The target is a tail assembly chaperone from Moraxella.

Target sequence: MAKTLTDDELAQLERQEQEQAQAKQTQNEPDYAQDLSILFPNQSLLIGGKTVKLKEYAFVEWLALRQTYAPFIAKFTALMTASDDVLVDDVLAFFEDEFADLKGLLLASLDEPADFLDSLTLTEMESLMLGWWQVNKHFFMKSVVRAVRKNQTKSQSAGA

Starting minibinder: SPPSSALFRIKISLFLYVVSGARKGLEKAIKELESLLGRTDVSDETKEAIRELIRRARIVLERRRRQ

Modelled complex:
């Protein structure tokens, strides 16, 4: 088998092979949004004997919320990417520390008065927060997934 | 800890493991859910919700193993 490729032809083949390998790697990466939708489908909530409806934000509404709560979203994303072993207690402490913003995001998803949250027990608040996440997770997932992929890409590049 | 709080913490853990790509974490969370099924202070309704969550978590785990 004759091998008469020029240096330019070899460089082009190497670029094509790299592009094909990157495409295959991208196709094989986990679909975090689909995985979360499988784990946490939308569900109704029962809070203190009352059926509470949590709504998915309308697109235009989300554009405003994203800007208003950009610091909250950025801090949450940083928490989720700070280490490989983010603890549940770290997430709960974050929700407590940033509750002023979280309250606004919760209320925007509810058809309840602003003081509705003031009377909830810890268990009721935890259920509400999880339900809110289940309904609205896709709005937050782009920022978190993008940050996680950047960290994974840096680690793979450093290890390669 | 109460079963509702334990389940809530496992759900948060599942979220963290999916986002971080921690395959061993998904297996650990499934084992923790199976342990909750053995508790006598968990209602039948909650046990059915836990079984469904385990089924969904196994689907996600299998999708990742095929990667």
């Amino acid at each position: 088998m004759a091998k008469t490729l020029t240096d330019d032809e070899l460089a082009q083949l190497e670029r094509q092979e790299q592009e094909q390998a990157q495409a295959k790697q991208t196709q094989n990466e986990p679909d975090y949004a689909q995985d979360l939708s499988i784990l946490f489908p939308n569900q109704s909530l029962l809070i203190g004997g009352k059926t509470v409806k949590l709504k998915e934000y309308a697109f235009v509404e989300w554009l405003a919320l994203r800007q208003t709560y950009a610091p909250f979203i950025a801090k949450f994303t940083a928490l989720m990417t700070a280490s490989d072993d983010v603890l549940v207690d770290d997430v709960l402490a974050f929700f407590e520390d940033e509750f002023a913003d979280l309250k606004g995001l919760l209320l925007a998803s509810l058809d309840e008065p602003a003081d509705f949250l003031d009377s909830l027990t810890l268990t009721e608040m935890e259920s509400l927060m999880l339900g809110w996440w289940q309904v609205n997770k896709h709005f937050f997932m782009k920022s978190v997934v993008r940050a996680v992929r950047k960290n994974q890409t840096k680690s793979q590049s450093a290890g390669a | 800890s109460p079963p509702s709080s334990a389940l809530f913490r496992i759900k948060i853990s599942l979220f963290l493991y999916v986002v971080s790509g921690a395959r061993k974490g998904l297996e650990k969370a499934i084992k923790e859910l199976e342990s909750l099924l053995g508790r006598t202070d968990v209602s039948d309704e909650t046990k059915e919700a836990i079984r469904e969550l385990i089924r969904r978590a196994r689907i996600v785990l299998e999708r990742r193993r095929r990667q």

All structures and outcomes here are computed predictions, not experimental measurements.

## Design 1

Against the starting design, F15H+L53A+R63A lost heavily on predicted affinity. Binder F15 had packed against target L36, W133 and M141, R63 had formed a salt bridge with target D35, and L53 only grazed the surface. No reliable pose emerged. A polar histidine in that greasy patch and the missing charge pair are both plausible causes.

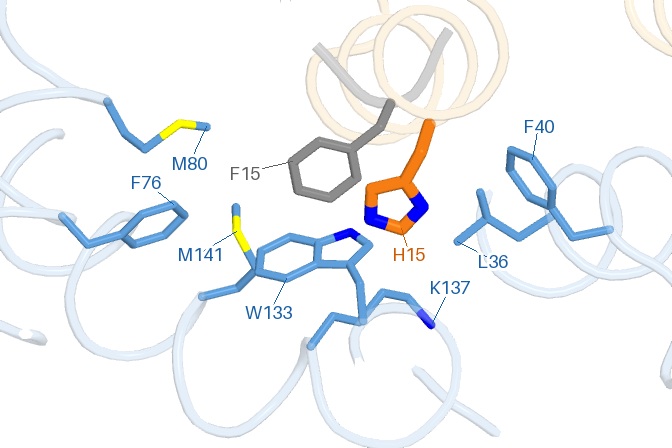
F15H near target L36, W133 and M141, with the old side chain gray, the new one orange and target residues blue. Throughout, dashed lines are the polar contacts of just the one model drawn; the discussion ignores those that don't recur across predictions.

## Design 2

The predicted verdict on K31R+S35E was neutral. Both positions lie on the binder's second helix and made no lasting target contact before or after. The starting design remained the current lead.

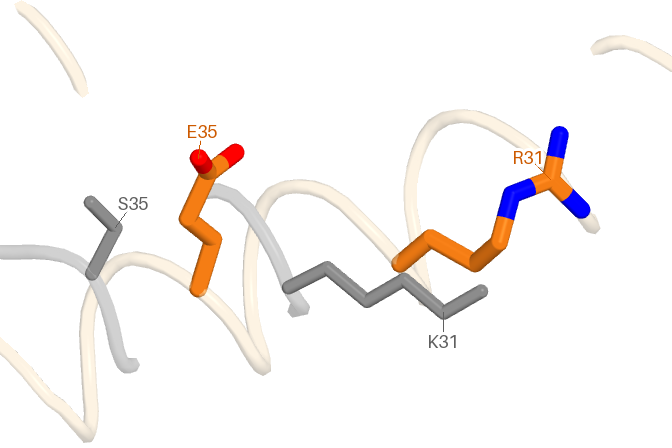
K31R+S35E, with no target residue close enough to draw.

## Design 3

L16M+V18L+V60N came back with predicted affinity down. Binder L16 had sat against target M80, V86, V88 and V91, V18 against Y32, D35 and L36, and V60 against D35, I38 and L39. The new pose was uncertain, but longer side chains or a polar asparagine may have disturbed this packing.

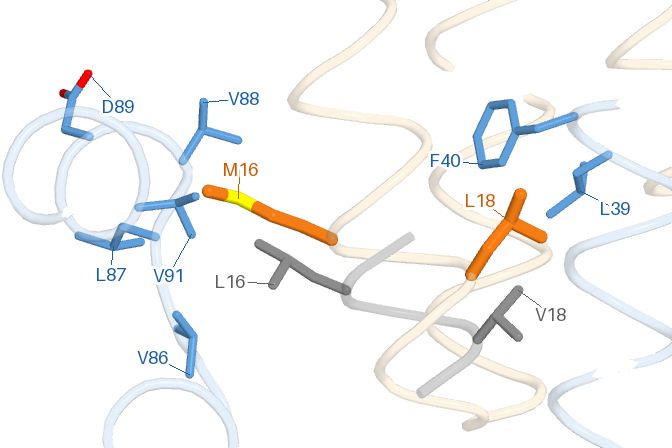
L16M+V18L laid onto the earlier pose, near target L39, F40, V86, V88 and V91.

## Design 4

The bottom line on S20K+R64A was essentially unchanged predicted binding. Binder S20 had no steady contact, whereas lysine hydrogen-bonded to the backbone of target M80 and S83, and its own backbone bonded to Q152. Meanwhile, R64A removed a salt bridge to target D35. Gain and loss may have cancelled, and neither mutation was kept.

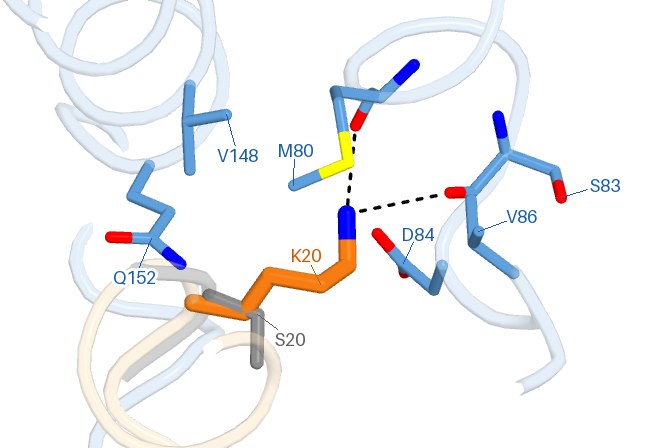
S20K near target M80, S83 and Q152.

## Design 5

Against the current lead, G21D+L53Y lost on predicted affinity. Binder G21 sat in a loop without steady target contact, and L53 just brushed target L39 and F40. With no dependable new pose, the contacts don't explain the result, though losing a flexible glycine or adding a bulky ring could strain the binder.

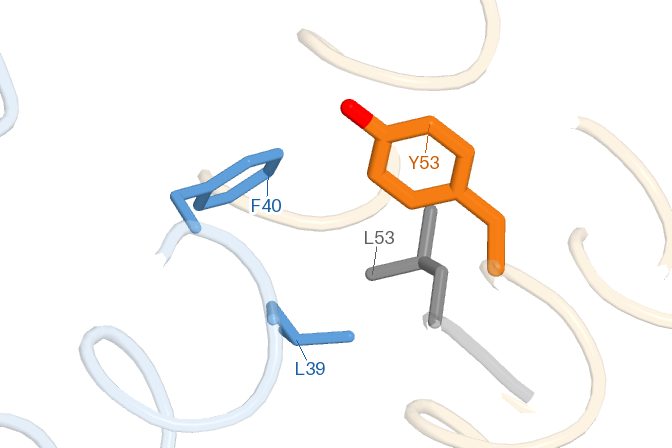
L53Y near target L39 and F40.

## Design 6

For I12L+L16I+S20R, the verdict was a predicted gain, making it the current lead. Binder L12 packed on target V88 and L92, where isoleucine had touched V88 and V91, and I16 kept leucine's partners. R20 hydrogen-bonded to the backbone of target M80 and S83 and formed a salt bridge with D84. A long, positive side chain suits that acidic loop, although the three mutations can't be credited separately.

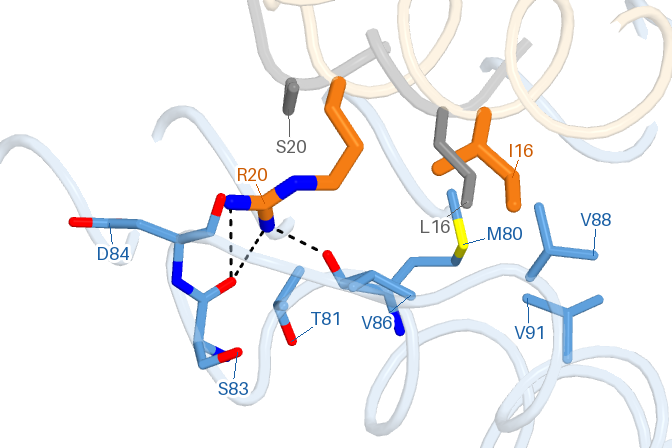
L16I+S20R near target M80, S83, D84, V86, V88 and V91.

## Design 7

R20I+R56Y sent predicted affinity sharply down, leaving no trustworthy pose. Isoleucine could not replace binder R20's side-chain bonds to the target loop. Binder R56 had lain along target I38, L39 and P41 and hydrogen-bonded to the I38 backbone, an arrangement a rigid tyrosine may not reproduce.

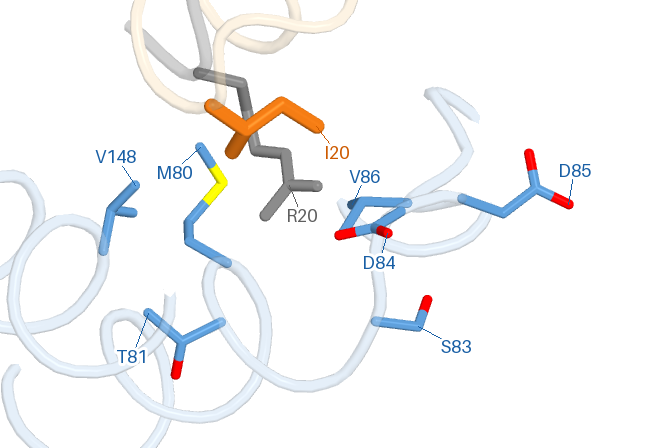
R20I near target M80, S83 and D84.

## Design 8

F8M+R63M came down to much poorer predicted binding, and its placement was uncertain. Binder F8 had covered target L92, E126 and L130, while R63 packed on Q34 and I38 and paired with D35. Methionine offers neither a broad ring nor a charge, so either mutation could be responsible.

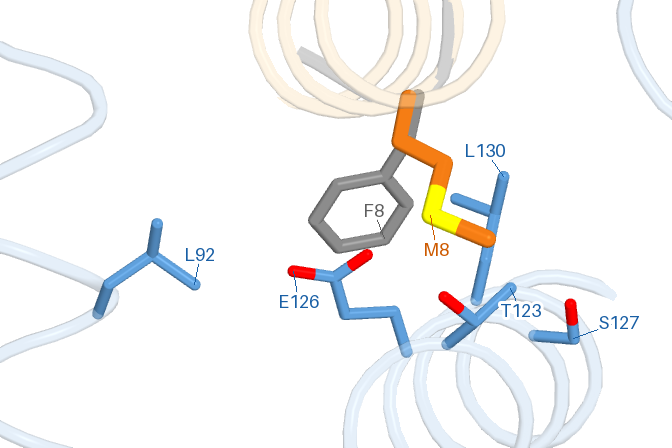
F8M laid onto the earlier pose, near target L92, E126 and L130.

## Design 9

Compared with the current lead, R9Q+F15I+R64M lost badly on predicted affinity. It removed the charges that paired binder R9 with target D89 and R64 with D35, along with F15's ring against L36 and W133. No credible pose remained. Since design 4 tolerated losing R64, I would suspect positions 9 and 15 first.

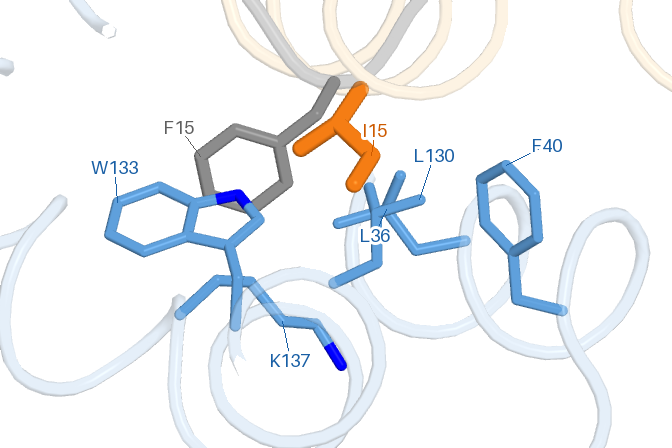
F15I near target L36, F40, L130 and W133.

## Design 10

The call on V19I was a predicted gain, and it became the current lead. Valine had touched target M80 and V144, while isoleucine kept M80 and reached W133 and M141 instead. Binder V18 also picked up packing on target D35. As a lone mutation, this suggests that one extra carbon filled the hydrophobic patch better.

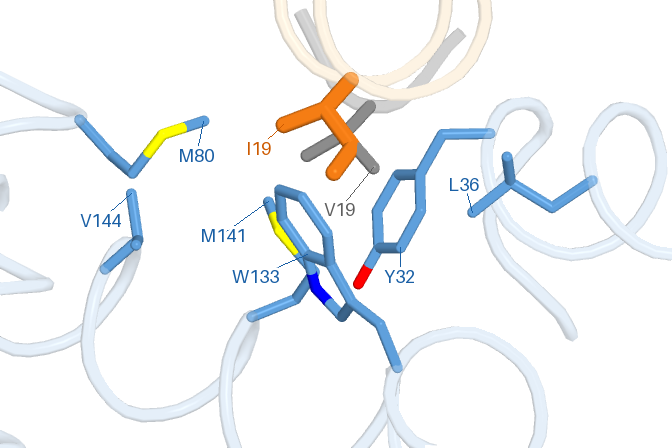
V19I near target M80, W133, M141 and V144.

## Design 11

With R9K, predicted affinity went down. Lysine retained arginine's packing on target V88 and L92 and the salt bridge to D89. Elsewhere, binder I19 lost target M80 and R63 gained Q34. The contacts give no clear explanation, but charge alone seems insufficient here, and arginine's broader head may fit better.

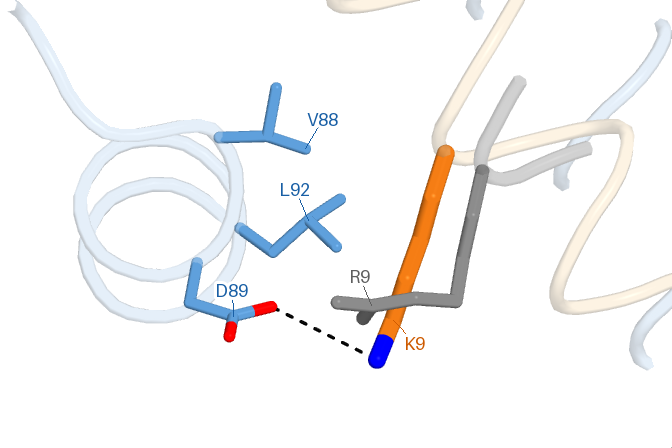
R9K near target V88, D89 and L92.

## Design 12

The upshot of F8M+Q67F was far weaker predicted binding, without a convincing pose. Binder F8 lost the ring that had lain on target L92, E126 and L130, and the terminal Q67 lost its ability to hydrogen-bond to target D31. Together with design 8, this points toward F8 mattering, though F8M was never tested alone.

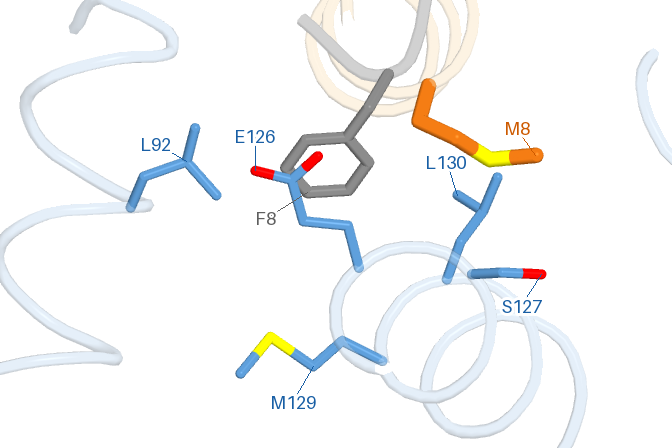
F8M near target L92, E126 and L130.

## Design 13

Against the current lead, P2S+L37A won on predicted affinity and took its place. Neither the binder's N-terminal position 2 nor position 37 on its second helix held a target contact before or after. Binder R63 gained packing on target Q34, but so it had in design 11, so the contacts leave this gain unexplained.

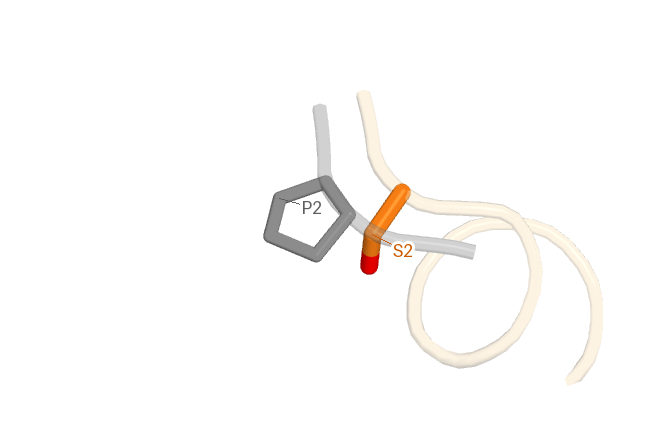
P2S, with no target residue close enough to draw.

## Design 14

The verdict on R9A+I16R was a large predicted loss. Binder A9 lost the salt bridge to target D89 and hardly reached V88. R16 kept target M80 and hydrogen-bonded to the A82 backbone, but gave up V86, V88 and V91. Binder F8 and L12 also lost target L92, and F8 lost E126. The new hydrogen bond apparently couldn't make up for the lost packing and charge pair.

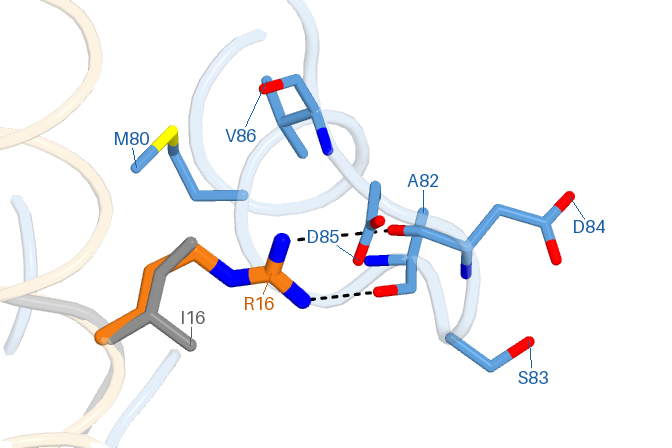
I16R near target M80, A82 and V86, with the old binder laid onto the new pose.

## Design 15

K28R+G38A left predicted affinity about flat and was not kept. Both sites are on the binder's second helix and had no steady target contact in either form, which fits the lack of effect.

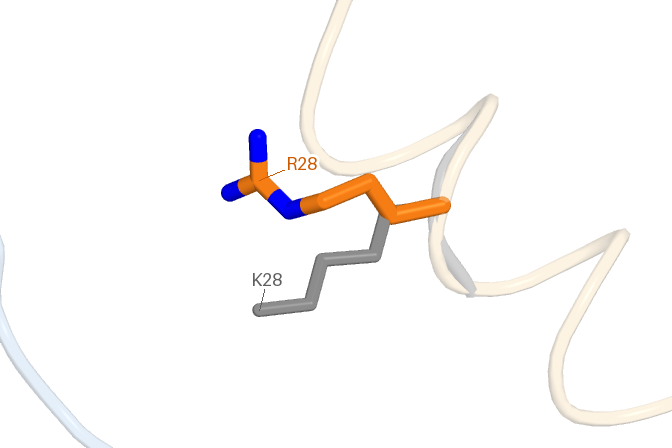
K28R, with the old binder laid onto the new pose and no target residue close enough to draw.

## Design 16

The bottom line on R9V+V60A was much poorer predicted binding, with no reliable pose. Valine at binder position 9 could not pair with target D89, and alanine at 60 offered less surface to target D35, I38 and L39. Both losses may have contributed.

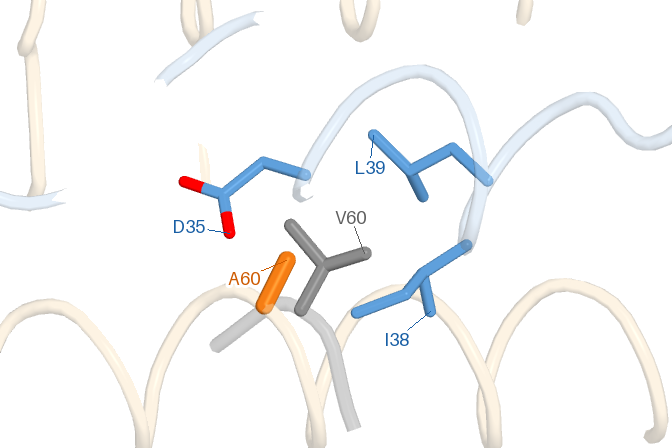
V60A near target D35, I38 and L39.

## What the predictions favor

The best overall was design 13, carrying P2S+I12L+L16I+V19I+S20R+L37A. It had a confidently modelled interface and far better predicted binding than the start.

Final sequence: SSPSSALFRIKLSLFIYVIRGARKGLEKAIKELESLAGRTDVSDETKEAIRELIRRARIVLERRRRQ

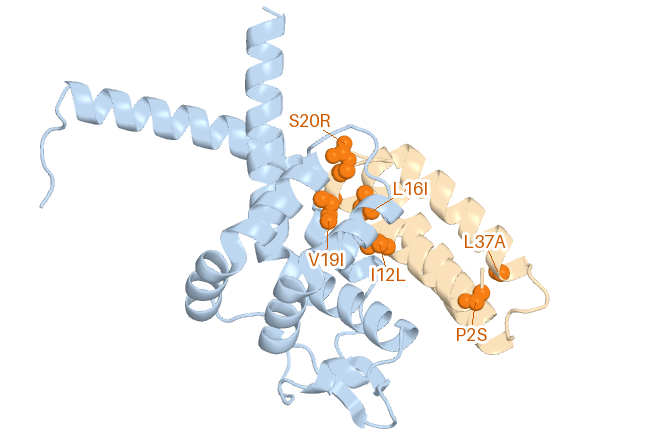
The final complex, with the target pale blue, the binder pale orange and side chains that differ from the start as orange spheres.

The predictions favor a hydrophobic face on the binder's first helix. That means aromatic rings at 8, against target L92 and L130, and at 15, against L36, F40 and W133. Aliphatic side chains fill in around them: L12 and I16 on target V88 and V91, V18 on Y32 and L36, and I19 on M80, W133 and M141.

Around that core, they favor arginines: binder R9 paired with target D89, and R20 reaching the backbone near M80 and D84. On the third helix, R56 and V60 cover target I38 and L39, while R63 pairs with D35. R64 looked more dispensable, and the second helix made no steady contact.

Avoid replacing R9, even with lysine. Designs that removed the rings, put polar or charged groups into hydrophobic sites, or shrank V60 also had poorer predicted binding, though those warnings rest on combined mutations. Only the benefit of V19I and the cost of R9K were predicted in isolation.